Q: The target is a cyanobacterial anti-anti-sigma factor: MGVNPCILADSQDTHRSREEICMNVVIQPQGNLDLKASAMLQQNIARLAWEKYNRWFIDLGEVTTVSHSGLIALITANQLAKKTGRRLSLCNLKGSVMYLLEITELDRLLDILSDDDEPMGVVDKIVF

The starting binder is a 65-residue miniprotein: MTFNFYLKSEEQARRLAESLKKYFESEKPEGNEVSIEVYPEEGRYILYIKINGEEYQFDIVIKPQ

Predicted starting complex, target first:
Amino acid sequence: MGVNPCILADSQDTHRSREEICMNVVIQPQGNLDLKASAMLQQNIARLAWEKYNRWFIDLGEVTTVSHSGLIALITANQLAKKTGRRLSLCNLKGSVMYLLEITELDRLLDILSDDDEPMGVVDKIVF
Amino acid sequence: MTFNFYLKSEEQARRLAESLKKYFESEKPEGNEVSIEVYPEEGRYILYIKINGEEYQFDIVIKPQ
């Protein structure tokens, strides 16, 4: 006759529905990560550190080229996520962006989702 | 701003530092500065990058298993 601690913790909670809690956010730049788009990415990422999202996605599906400032913005986002206890993943990379991450050796240090790991249950999306 | 990377081996750390240096040197606007300092006894590579008057430091540290 065993008691599961996880079951006891659940019995102490309110009757609030779990699927109504938004923990995911997708940030989608709508073009190449030039100087302006990189600044906007950094501004949006900095805001997320004060919001409730625990899971951050950057959707790069509309991005063909990444400037020096753009690469810095991606690295900055990754470090901020780590410092604040969040997980950041990059998704929908075009071949040109993937190549850039490979030649800089960042492809092994950034979390890059495969097509099979697409974000599910995404509630909010920031497009710019 | 300082970015921190923790890597398993000297070879991986050197490759990361050199690849980043090569990338930021290859298409930089005039006036950008990029340099690497090596601290073998501390297991560190430090890459200094200045882009459009903004300074970035990549601190690449070898973390033994």

Where do they meet?

A: On a mostly helical target surface, where hydrophobic Leu71, Ile72, Ile75, Leu100, Leu106 and Leu109 lie among polar Ser67, His68, Ser69, Thr76, Gln79, Thr104 and Glu105. The structures and binding effects here, however plausible, are computed rather than measured.

Q: Changes are numbered on the binder. What does Asn4→Glu + Leu16→Glu do?

A: It is predicted to weaken binding greatly, leaving no reliable pose. Asn4's backbone hydrogen-bonds to target Gln79, and Leu16 rests against target Glu105 and Leu109. Glu16 would put a negative charge beside an acid and a hydrocarbon, a likely mismatch.

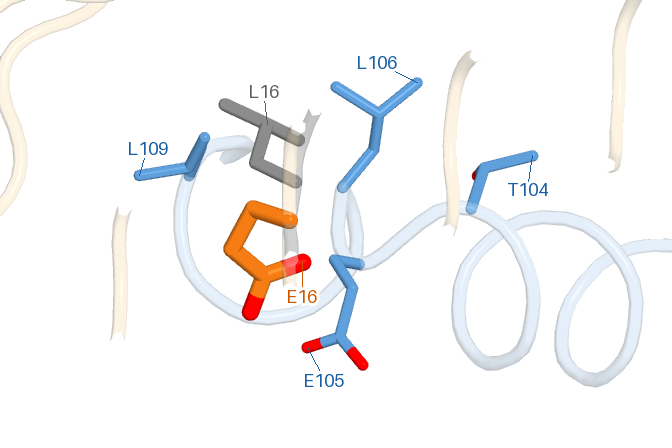
Leu16→Glu overlaid on the earlier pose near Glu105 and Leu109, with the old side chain gray, the new orange and target residues blue. Throughout, dashed lines are the polar contacts of just the one model drawn; the text counts only contacts that most of the models share.

Q: And Lys28→Tyr + Tyr56→Met?

A: This is a far poorer predicted binder, with uncertain placement. Loop residue Lys28 only grazes target His68, while Tyr56, on the fourth strand, covers target Ile72. Losing that ring or crowding the loop could be responsible.

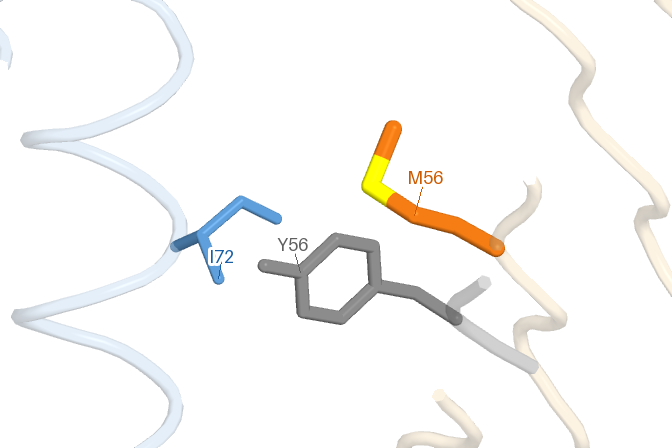
Tyr56→Met beside target Ile72.

Q: What about Phe3→Arg + Phe24→Ala?

A: Affinity is expected to fall sharply, and no dependable pose emerges. First-strand Phe3 lies on target Ile72, Ile75 and Thr76, and helical Phe24 on target His68 and Ile72. A charge and a mere methyl probably cover this largely hydrophobic patch badly.

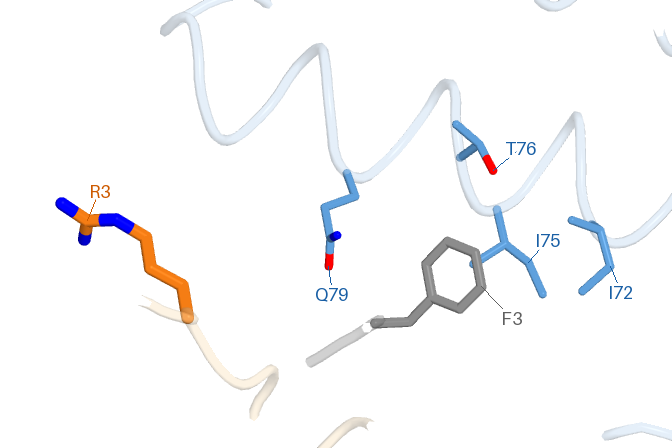
Phe3→Arg overlaid on the earlier pose near target Ile72, Ile75 and Thr76.

Q: Suppose it is Phe3→Met + Phe24→Leu?

A: That is predicted to be strongly deleterious, again without a trustworthy pose. Both replacements are hydrophobic, so the size or shape of at least one ring seems to matter around target Ile72.

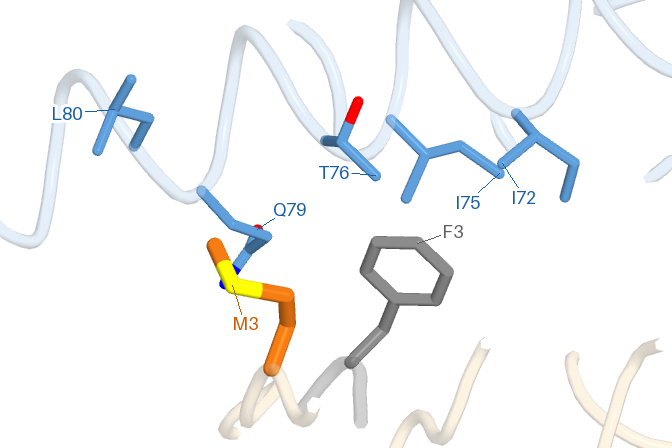
Phe3→Met near target Ile72, Ile75 and Thr76.

Q: How does Lys28→Ala + Pro29→Ala fare?

A: It is predicted to strengthen binding and becomes the best design so far. Neither alanine steadily touches the target, but binder Glu27 and Tyr23 gain hydrogen bonds to target His68, and Ser19 meets target Glu105. Binder Met1, Arg15 and Leu20 lose some packing. The loop may settle differently.

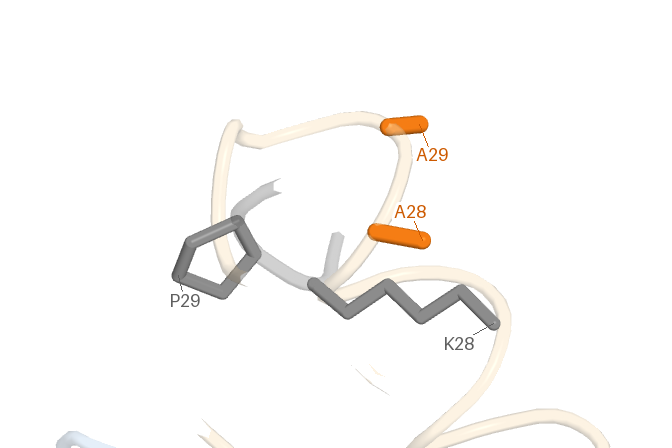
Lys28→Ala + Pro29→Ala, with the old binder overlaid on the new pose.

Q: With those alanines kept, what does Asn4→Ile + Asn32→Leu do?

A: It is predicted to diminish binding greatly. Ile4 loses the backbone hydrogen bond to target Gln79, while Leu32, like Asn32, only brushes target His68. The Tyr23 and Glu27 bonds to His68 also vanish, suggesting a shift that new packing by Phe3 and Leu20 cannot offset.

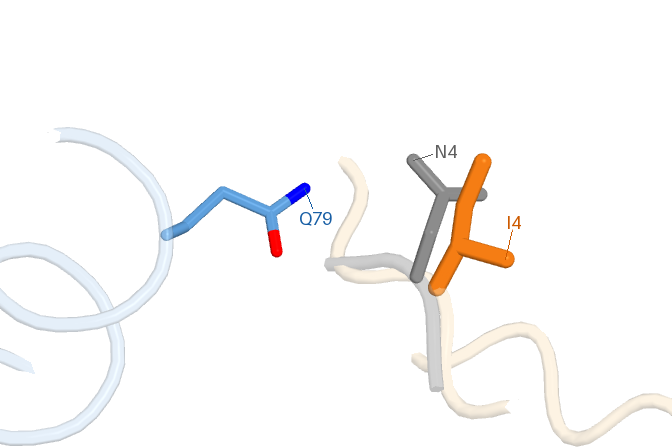
Asn4→Ile beside target Gln79.

Q: And Glu27→Arg + Asn52→Arg, both in loops?

A: The result is a much poorer predicted binder. Arg27 still leans on target His68 but lacks glutamate's hydrogen bond, plausibly because arginine is a donor rather than an acceptor. Position 52 trades a glancing contact with His68 for one with target Leu35.

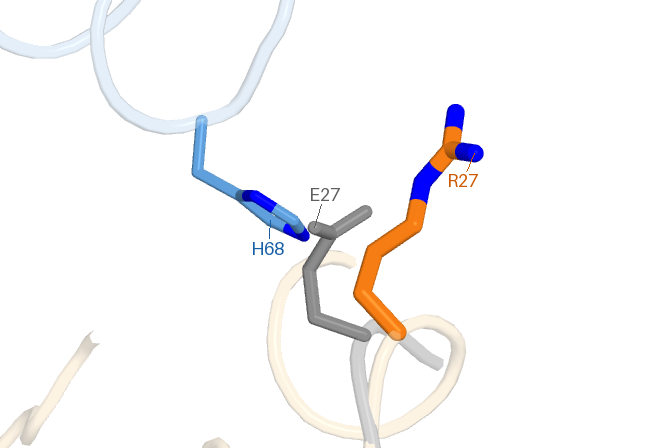
Glu27→Arg beside target His68.

Q: What follows from Arg15→Tyr + Asn32→Gly?

A: A large drop in affinity is expected, with the pose unresolved. Tyrosine cannot keep helical Arg15's salt bridge to target Glu105, though it removes a like charge near target Arg108. Glycine may also loosen the loop.

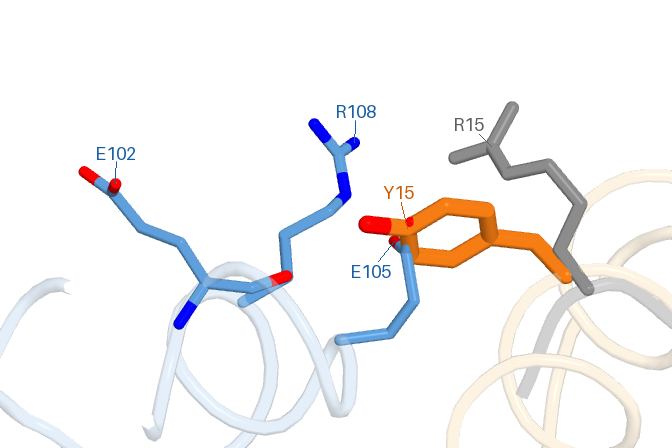
Arg15→Tyr overlaid on the earlier pose near target Glu105 and Arg108.

Q: How about Leu20→Ile + Glu27→Asp?

A: The pair is predicted to weaken binding severely, and the binder cannot be placed reliably. The shorter Asp27 may not reach target His68. Leu20 only skims target Thr104 and Leu106, but isoleucine's branching could disturb its helix.

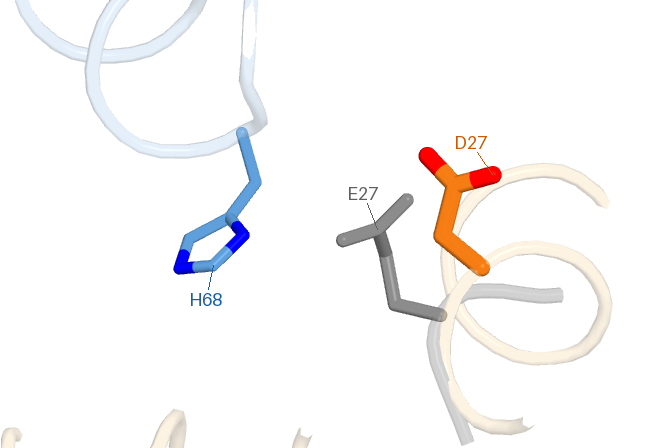
Glu27→Asp overlaid on the earlier pose near target His68.

Q: And Phe3→Leu + Phe58→His?

A: This is predicted to be highly deleterious, with no convincing pose. Phe3 covers target Ile72, Ile75 and Thr76, while fourth-strand Phe58 lightly touches both isoleucines. A smaller side chain paired with a polar ring may leave them poorly buried.

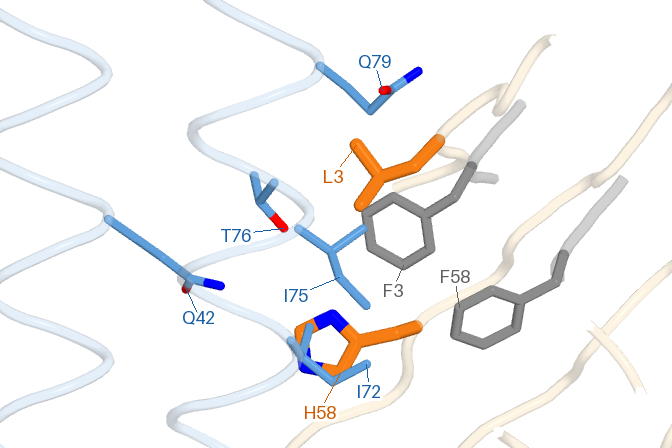
Phe3→Leu + Phe58→His near target Ile72, Ile75 and Thr76.

Q: What does Phe5→His + Tyr23→Arg give?

A: A far poorer predicted binder whose position is in doubt. First-strand Phe5 sits against target Ile75, Leu106 and Leu109, and helical Tyr23 against target His68, Leu71, Leu100 and Thr104. Polar or charged groups probably suit these leucine-rich spots badly.

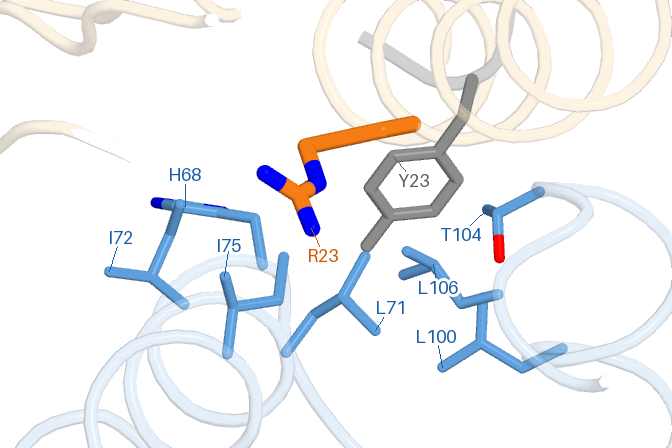
Tyr23→Arg overlaid on the earlier pose near target His68, Leu71, Leu100 and Thr104.

Q: And Ser19→Tyr + Phe58→Lys?

A: Binding is predicted to diminish steeply, and no pose is credible. Helical Ser19 fits against target Thr104 and Glu105, where tyrosine may be too bulky. Lys58 would bring a charge toward target Ile72 and Ile75.

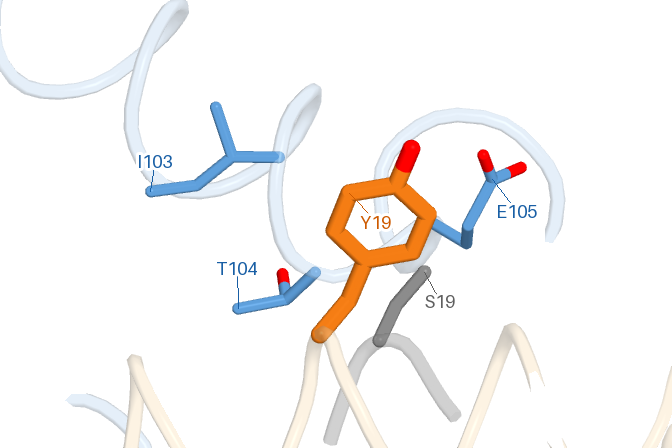
Ser19→Tyr overlaid on the earlier pose near target Thr104 and Glu105.

Q: What about Asn32→Glu + Glu54→Val?

A: It is expected to enhance affinity, making this the best design so far. Where Asn32 only grazed target His68, Glu32 hydrogen-bonds to target Ser67 and Ser69 and the backbone of His68 and Ser69. A carboxylate suits such hydroxyl and amide donors. Position 54 has no steady contact before or after, but its share cannot be separated. Binder Phe3 leaves target Ile72 and Ile75 for Gln79, and Thr2 loses its backbone bond to Gln79.

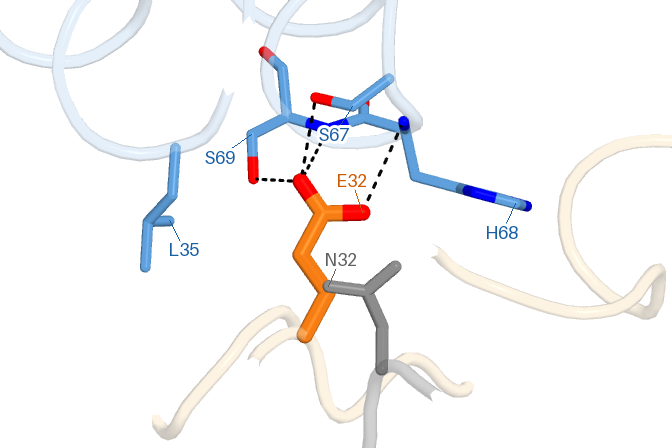
Asn32→Glu near target Ser67, His68 and Ser69, with the old binder overlaid on the new pose.

Q: Building on that, what does Leu20→Met + Ile49→Arg do?

A: It is predicted to weaken binding drastically, leaving the pose uncertain. Leu20 now meets target Leu106, and third-strand Ile49 meets target Ile72. Burying arginine there is a likely cost, though methionine may also fit poorly.

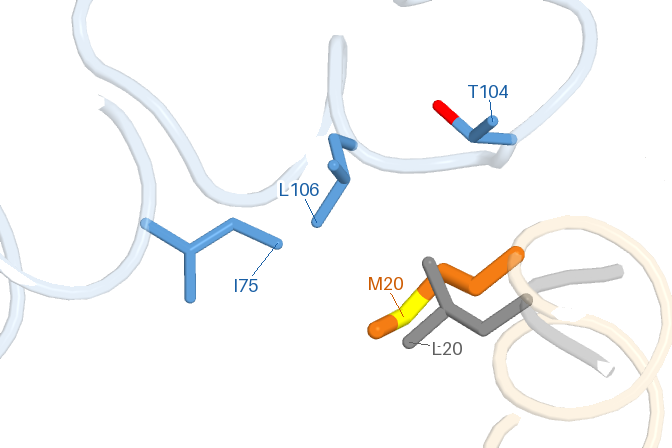
Leu20→Met overlaid on the earlier pose near target Thr104 and Leu106.

Q: And Ser19→Ala + Tyr23→Phe?

A: This is predicted to be neutral and is not kept. Ala19 still touches target Thr104 and Glu105, and Phe23 retains tyrosine's packing and backbone hydrogen bond to target His68. Both hydroxyls seem dispensable, although binder Ser26 loses its backbone bond to His68.

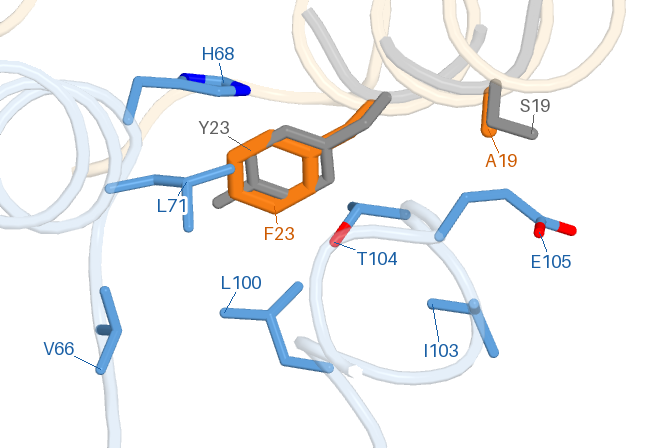
Ser19→Ala + Tyr23→Phe near target His68, Leu71, Leu100, Thr104 and Glu105.

Q: How does Asn4→Asp + Tyr45→Phe compare?

A: Affinity is expected to stay about level, so the best design so far stands. Asp4 preserves the backbone bond to target Gln79, and position 45, on the third strand, has no steady target contact with either ring.

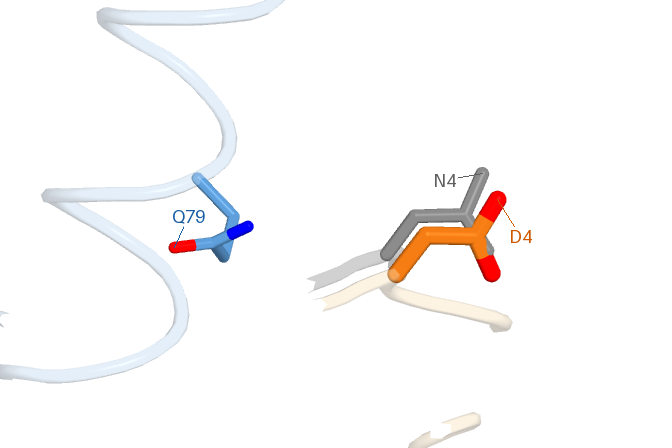
Asn4→Asp beside target Gln79.

Q: And Asn4→Asp + Glu30→Pro?

A: It is a comparable predicted binder and is not adopted. The Gln79 bond persists, and loop position 30 stays clear of the target. Tolerance of an acid at position 4 hints that Glu16 was the first round's larger problem.

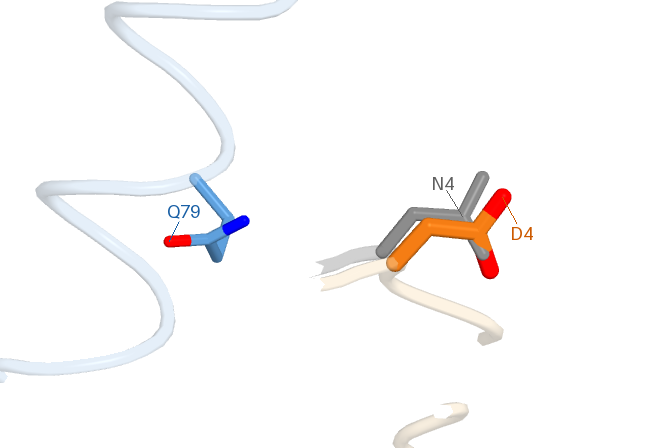
Asn4→Asp next to target Gln79.

Q: What about Phe3→Val + Phe5→Tyr?

A: The effect is predicted to be neutral, and neither change is kept. Val3 swaps target Thr76 for Ile75 while retaining Gln79. Tyr5 keeps target Leu109 but exchanges Ile75 and Gln79 for Leu106. Binder Met1 gains Thr76 and Gln79, perhaps compensating, while Phe58 loses Thr76 and Ser26 its His68 bond. Position 3 apparently need not be aromatic in this setting.

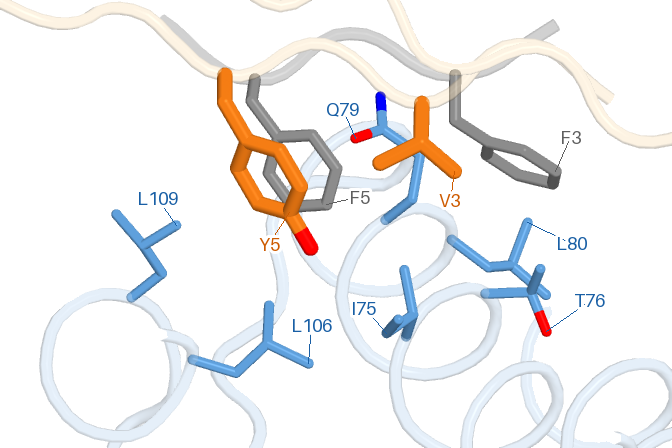
Phe3→Val + Phe5→Tyr near target Ile75, Thr76, Gln79, Leu106 and Leu109.

Q: Which design comes out best overall?

A: The one carrying Lys28→Ala + Pro29→Ala + Asn32→Glu + Glu54→Val, a better predicted binder than the start, with a confidently modelled interface: MTFNFYLKSEEQARRLAESLKKYFESEAAEGEEVSIEVYPEEGRYILYIKINGVEYQFDIVIKPQ

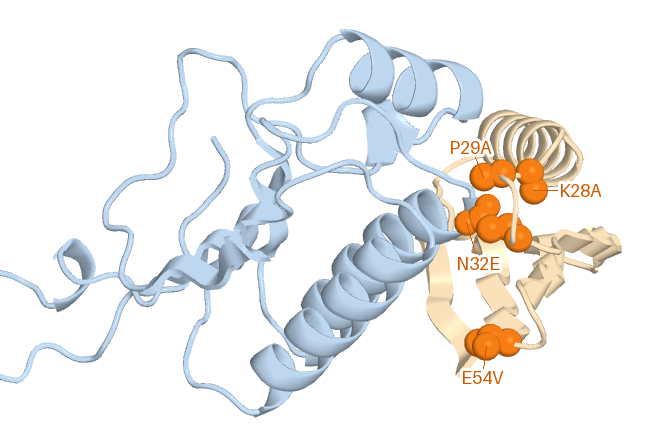
The final complex, with the target pale blue, the binder pale orange and the changed side chains as orange spheres.

Q: What does this target want from a binder?

A: The predictions favor hydrophobic cover for target Ile72 and Ile75, supplied by binder Phe24, Ile49, Ile51, Tyr56 and Phe58. They favor aromatic rings at binder positions 5 and 23, and leucines at 16 and 20, against the target's leucines, with a small residue at 19.

Around that core, they favor binder Glu32 at target Ser67 to Ser69, Arg15 opposite target Glu105, and Asn or Asp at 4, keeping the backbone bond to target Gln79. The loop near target His68 does best with Glu27, Ala28 and Ala29.

They disfavor charges on the hydrophobic face, bulk at 19, and shrinking Phe3 and Phe24 together. Because the changes come in pairs, each individual preference remains an inference.